We begin with a 72-residue helical minibinder, modelled against sirohydrochlorin cobaltochelatase from a hydrothermal vent metagenome.

The target sequence is: MRGEKSGVVLFAHGSDDPGWKIPFINIERRLAEKLGDNTLVRTAFLRQCEPDIFTVADEMNSGHCQNITIAPVFLAAGNHVMKDFPAIAKSLEEKYPNINFEWTDAIGQWPEAQEALAMALMEKVTGQT

The starting design is: SLFEMVVNGDDLDENTMLLAQMFALYAIEQIDEYEHKHEKGEATEEDEERYEELLMMEKMSIAKMKEVHAAQ

Structure prediction before any mutation:
Amino acid sequence: MRGEKSGVVLFAHGSDDPGWKIPFINIERRLAEKLGDNTLVRTAFLRQCEPDIFTVADEMNSGHCQNITIAPVFLAAGNHVMKDFPAIAKSLEEKYPNINFEWTDAIGQWPEAQEALAMALMEKVTGQT
Amino acid sequence: SLFEMVVNGDDLDENTMLLAQMFALYAIEQIDEYEHKHEKGEATEEDEERYEELLMMEKMSIAKMKEVHAAQ
Repeated sequence: MRGEKSGVVLFAHGSDDPGWKIPFINIERRLAEKLGDNTLVRTAFLRQCEPDIFTVADEMNSGHCQNITIAPVFLAAGNHVMKDFPAIAKSLEEKYPNINFEWTDAIGQWPEAQEALAMALMEKVTGQT
Repeated sequence: SLFEMVVNGDDLDENTMLLAQMFALYAIEQIDEYEHKHEKGEATEEDEERYEELLMMEKMSIAKMKEVHAAQ
């Protein structure tokens, strides 16, 4: 019954405010409940707070994850820091050659995320609940 | 503004959490873009004024997230 383990990394910009982590804790919990025991869900930060993506990848490697999906939690496409992602991806592949890493588009570019934001904004603009 | 309606309003529901998270995420991304310009010596006075607004936006957005979280 136990098969190949997978990892999901929410990859975000960090902040010095510890409250910034609150939404990621909630998303991790909800995803873990949906994905089940064969998938580890973690958040990694680019700067300003821990853990970084190499720390998370090392944890997942120790947990025997063979496939890791990296989902950048960014609204804008073309944010300057995203230009560093190819170099980060190459370093991850070199350090963990037995892990398959797949990168999604930034969450802000997902139609499903855009629809959720539009619906929430519509409610505020119209006063509907 | 919509930002002020969200962060200063009385609502503590999940849509308010989502919108506060969006404003924090936007602010954090824009702060990083400014810091990059600043490191290169390319930041203008207008950029610096916007940076101060973004720092406040981040702070207020995260404070609202904490408020909504505590109400859960």

The binder's second helix does most of the work. Its early turns lie against the target's Leu117, Ala120 and Leu121, its middle meets Trp20 and Val73 to Leu75, and its far end reaches His13, Asn79 and His80. The third helix covers the target from Ser15 to Pro23. Every structure and outcome here is computed, and none has been confirmed by experiment.

Our first design combines Tyr26Met and Ile62Phe. The binder's Tyr26 grazes the target's Leu75, while Ile62 rests on Asp17, Gly19 and Trp20. Carrying both changes, the binder is predicted to interact far more weakly. Met26 settles against Leu75, but Phe62 loses Gly19, and the binder's Glu58 loses its hydrogen bond to the target's Ser15. The ring may be too bulky there, though either change could be responsible.

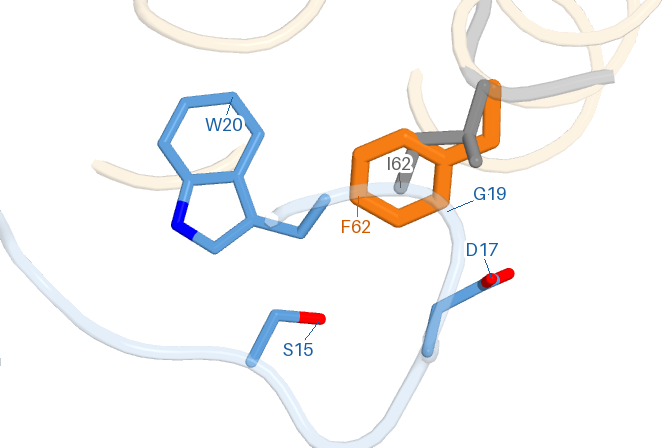
Ile62Phe beside the target's Ser15, Asp17, Gly19 and Trp20, with the old side chain gray, the new one orange and target residues blue. Each close-up shows one of several predicted models, with close polar atoms joined by dashes; a bond that most other predictions lack is treated as absent in the text.

Next come Glu29Val and Asp32Trp. Glu29 hydrogen-bonds to the target backbone at Leu75 and Ala76, and Asp32 bonds to the target's His13 and forms a salt bridge with Arg47. Once these changes are introduced, the predicted interaction weakens sharply. The binder cannot be placed reliably, perhaps because neither replacement can reproduce a carboxylate's bonds.

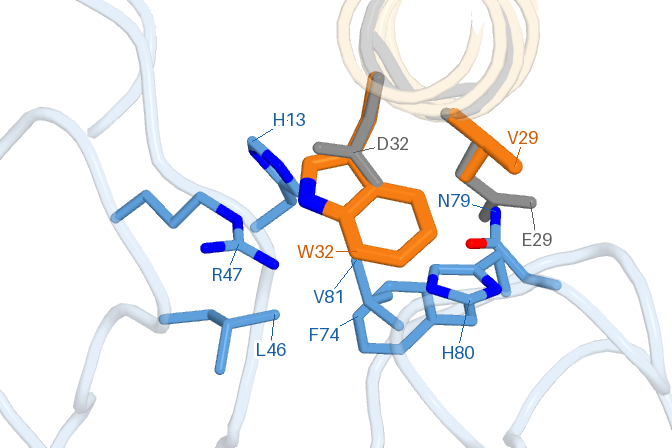
Glu29Val and Asp32Trp laid onto the earlier pose, near the target's His13, Arg47, Phe74 and Asn79.

Now take Ala24Phe, where the binder's methyl group lies against the target's Trp20. The thing to know about this change is that it weakens the modelled interaction. Phe24 still meets Trp20, but the binder's Met65 no longer does, which suggests that the ring crowds its neighbour out.

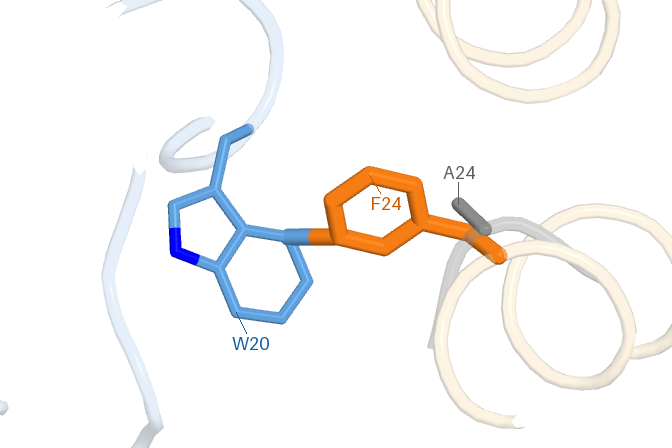
Ala24Phe beside the target's Trp20.

We turn to Glu33Gln with Lys66Ala. Glu33 touches the target's Asn79 and bonds to the His80 backbone, while Lys66 touches Gly19 and forms a salt bridge with Asp17. Per the model, the pair probably impairs recognition. Gln33 only brushes His80, and Ala66 only brushes the target's Ile22. Either lost polar link could explain the decline.

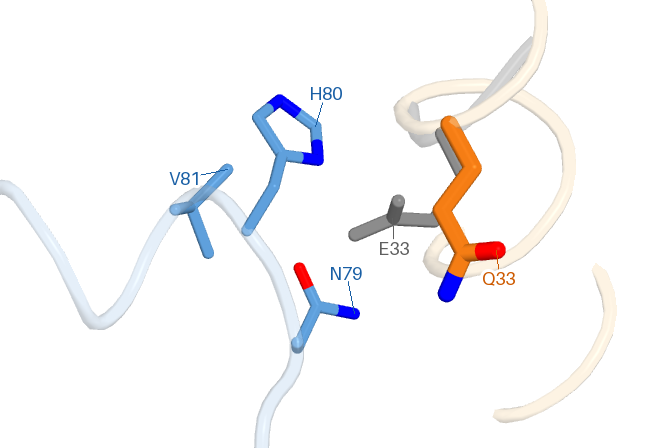
Glu33Gln near the target's Asn79, His80 and Val81.

The binder is next altered by Glu29Asp and Asp32Glu, exchanging the acids that hold the target's Leu75–Ala76 backbone and its His13 and Arg47. Its predicted grip is thereby greatly loosened, and no dependable placement emerges. Charge is preserved, so reach probably matters at one or both positions.

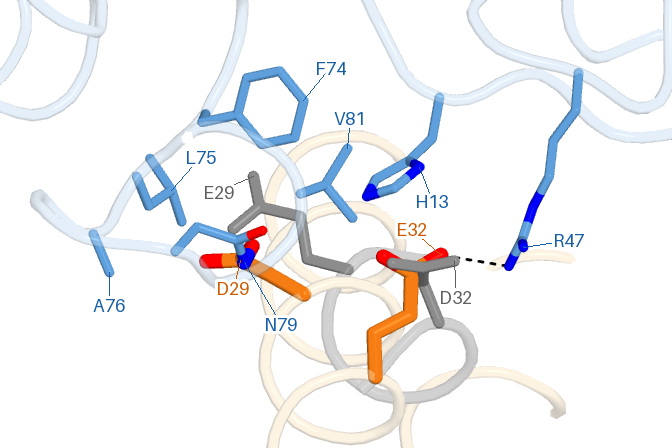
Glu29Asp and Asp32Glu near the target's His13, Arg47, Leu75 and Ala76.

Consider Met22Ile with Glu29Thr. Met22 lies on the target's Leu117, and Glu29 leans on Phe74 and Leu75 while making its backbone bonds. Carrying these changes, the binder forms a weaker predicted interaction than the current lead, still the starting design. Ile22 adds the target's Leu75, but the binder's Leu18 loses Leu117, and Thr29 keeps only Phe74. Threonine is plausibly too short to reach the backbone.

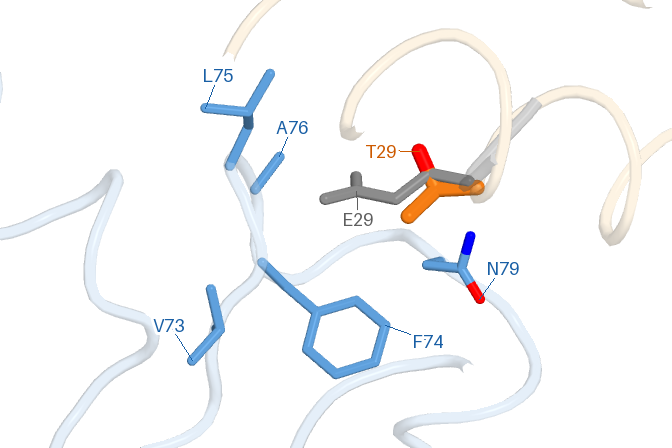
Glu29Thr beside the target's stretch from Val73 to Ala76, and Asn79.

Asn15Leu and Lys66Ser follow. Asn15 touches the target's Ala120 and hydrogen-bonds to Glu123, while Lys66 pairs with Asp17. Once both are introduced, the computed interaction weakens greatly, and the binder's position becomes uncertain. Losing polar links on both helices may be the cause, but we cannot separate the effects.

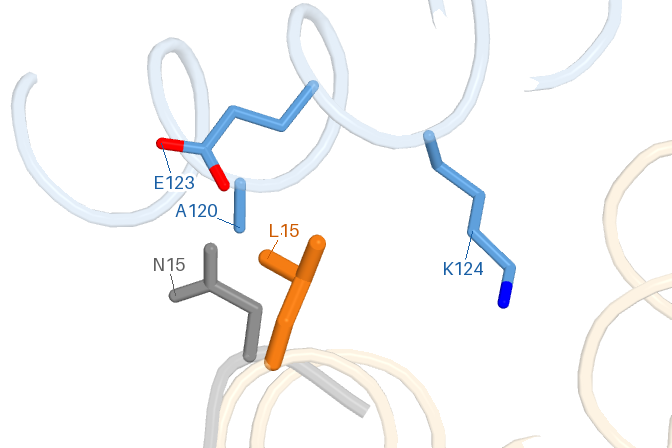
Asn15Leu near the target's Ala120, Glu123 and Lys124.

Ala24Val and Ile62Ala both alter neighbours of the target's Trp20, with Ile62 also covering Asp17 and Gly19. This pair is predicted to weaken the interaction severely, leaving no trustworthy arrangement. Valine may crowd the tryptophan, alanine may leave a gap, or both.

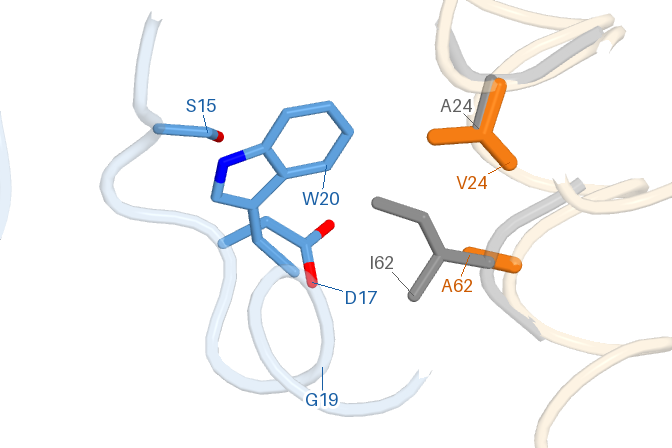
Ile62Ala and Ala24Val around the target's Ser15, Asp17, Gly19 and Trp20.

Glu33Val comes alone, replacing the acid that meets the target's Asn79 and His80. Per the model, it probably impairs recognition. Valine scarcely reaches His80, and the backbone bond is gone. Glutamine missed that bond too, so both length and charge may count.

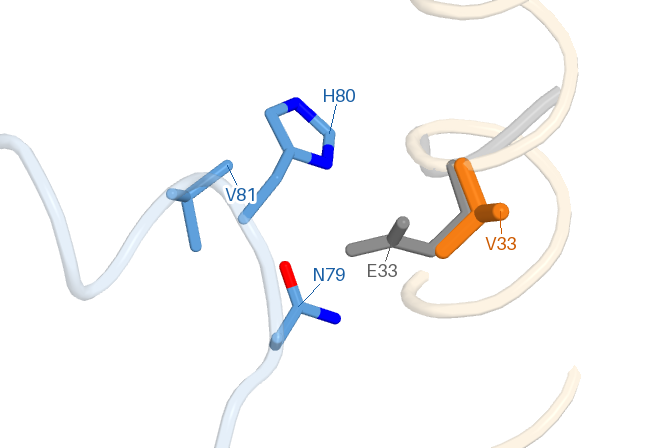
Glu33Val near the target's Asn79, His80 and Val81.

Now the binder is altered by Ala24Gly, removing the methyl group against the target's Trp20. Its predicted grip is thereby tightened, and this becomes the current lead. Gly24 hardly meets Trp20, while the binder's Glu29 gains a hydrogen bond to the target's Asn79. Glycine usually costs helix stability, but here the extra room may let the helix seat better.

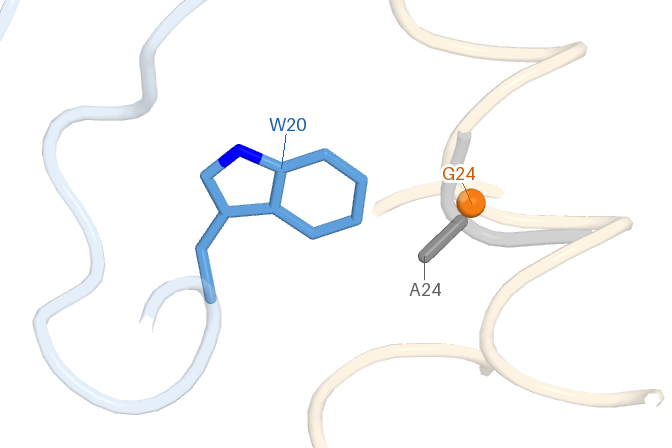
Ala24Gly beside the target's Trp20.

With Gly24 carried forward, we try Met22Gln and Met65Tyr. Met22 touches the target's Leu117, and Met65 its Trp20 and Pro23. Carrying these changes, the binder is expected to interact far more weakly than the current lead. Gln22 keeps Leu117, while Tyr65 trades Trp20 for the target's Ile22 and a hydrogen bond to Asn26. Other polar links form, but the binder's Glu29 loses its bond to Asn79, Lys66 its bridge to Asp17, and Leu18 its contact with Leu117. The gains apparently do not repay those losses.

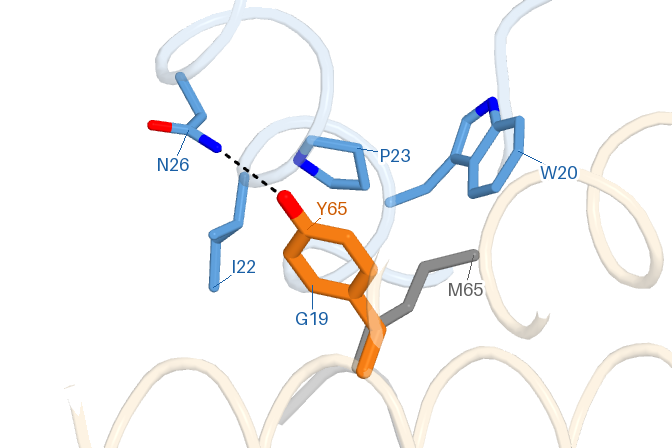
Met65Tyr near the target's Trp20, Ile22, Pro23 and Asn26.

Tyr26Phe removes the hydroxyl from a ring that skims the target's Leu75. Once it is introduced, the predicted interaction persists essentially unaltered. Phe26 skims Leu75 just as lightly, so the hydroxyl seems dispensable. The current lead keeps its tyrosine.

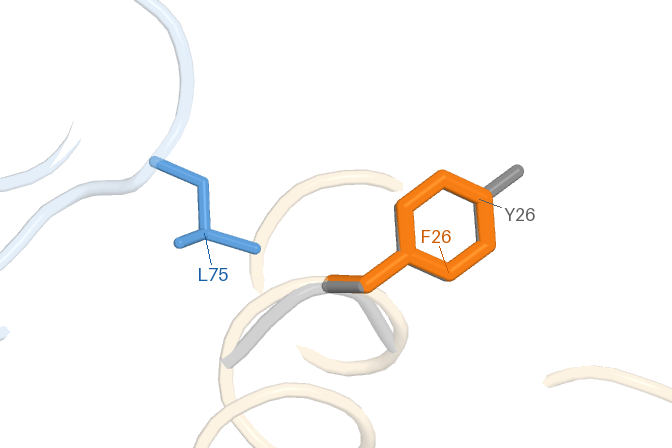
Tyr26Phe beside the target's Leu75.

Next are Gly24Ala, at the position facing the target's Trp20, and His36Glu, replacing a ring that rests on the target's His80. Together they markedly weaken the modelled interaction. Ala24 touches Trp20 again and Glu36 keeps His80, but the binder's Glu33 loses Asn79. Alanine has already ranked below glycine, and an added acid near Glu33 may compound the cost.

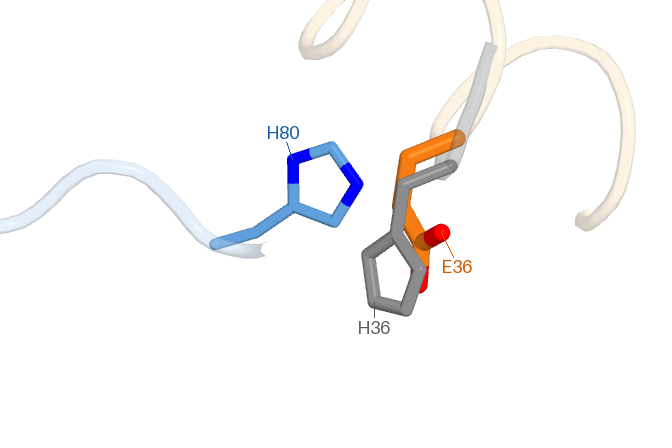
His36Glu beside the target's His80.

Then we have Gln21Phe and His69Asp. The binder's Gln21 touches the target's Pro23, and His69 its Ile22. Per the model, the pair probably enhances recognition greatly, and it becomes the current lead. Phe21 nestles among the target's Trp20, Pro23, Phe24 and Val73, while Asp69 stays on Ile22. Filling that hydrophobic pocket is the likeliest explanation, although neither change is tested alone.

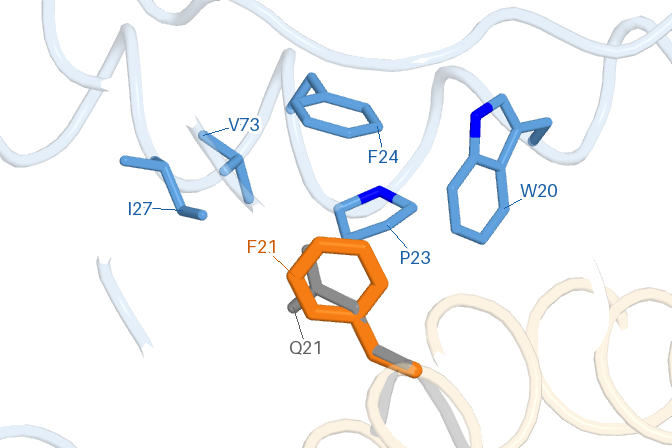
Gln21Phe among the target's Trp20, Pro23, Phe24, Ile27 and Val73.

This new lead is altered by Gly24Ile, where glycine leaves space beside the target's Trp20. The predicted grip is thereby loosened considerably. Ile24 contacts Trp20, but the binder's Phe21 loses it, and Glu29's hydrogen bond and Glu33's contact with the target's Asn79 disappear. The branched side chain probably wedges the helix away.

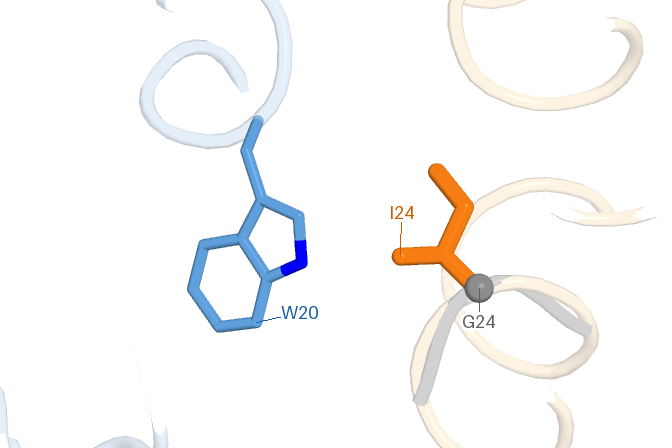
Gly24Ile beside the target's Trp20.

Now consider Ile28Tyr with Asp69Met. Ile28 sits against the target's His13 and Trp20, and Asp69 against its Ile22. Carrying both, the binder forms a far weaker predicted interaction than the current lead. Met69 keeps Ile22, and Tyr28 adds a hydrogen bond to the target's Ser15. However, the binder's Glu58 loses its own bond to Ser15, and contacts shift around Glu29 and Asp32. Tyrosine may be too large here, though its effect is not isolated.

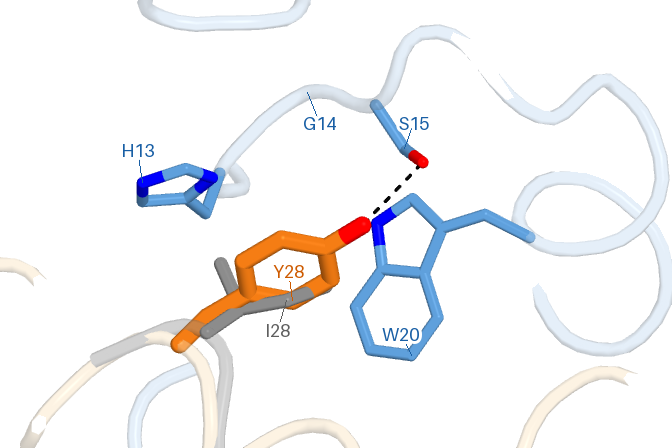
Ile28Tyr near the target's His13, Gly14, Ser15 and Trp20.

The best design overall therefore carries Gln21Phe, Ala24Gly and His69Asp. Its interface is confidently modelled, and its predicted binding is far better than at the start.

Its sequence is: SLFEMVVNGDDLDENTMLLAFMFGLYAIEQIDEYEHKHEKGEATEEDEERYEELLMMEKMSIAKMKEVDAAQ

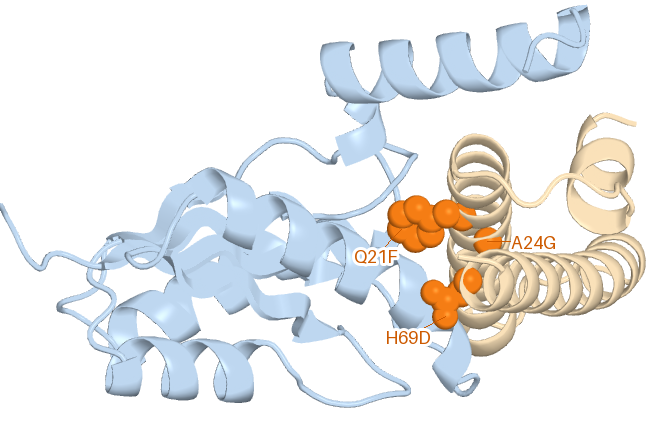
The whole final complex, with the target pale blue, the binder pale orange and side chains that differ from the start as orange spheres.

So what does this target want? The predictions favor a close hydrophobic fit around its Trp20. On the binder, that means an aromatic ring at 21, glycine at 24, and flanking Leu25, Ile28, Ile62 and Met65. The binder's Leu18, Leu19 and Met22 cover the target's patch around Leu117 and Leu121.

They also favor keeping the binder's polar anchors: Glu29 for the target's Leu75–Ala76 backbone and Asn79, Asp32 for His13, and Glu33 for the His80 backbone. Asn15 and Lys66 look worth retaining for the target's Glu123 and Asp17, though the evidence comes from paired changes. Binder position 26 accepts tyrosine or phenylalanine, and the value of Asp69 remains unresolved.

The computed results argue against bulk at binder position 24, against exchanging or removing the anchoring acids, and, more tentatively, against large rings at 28, 62 and 65, where existing contacts are lost as the rings go in.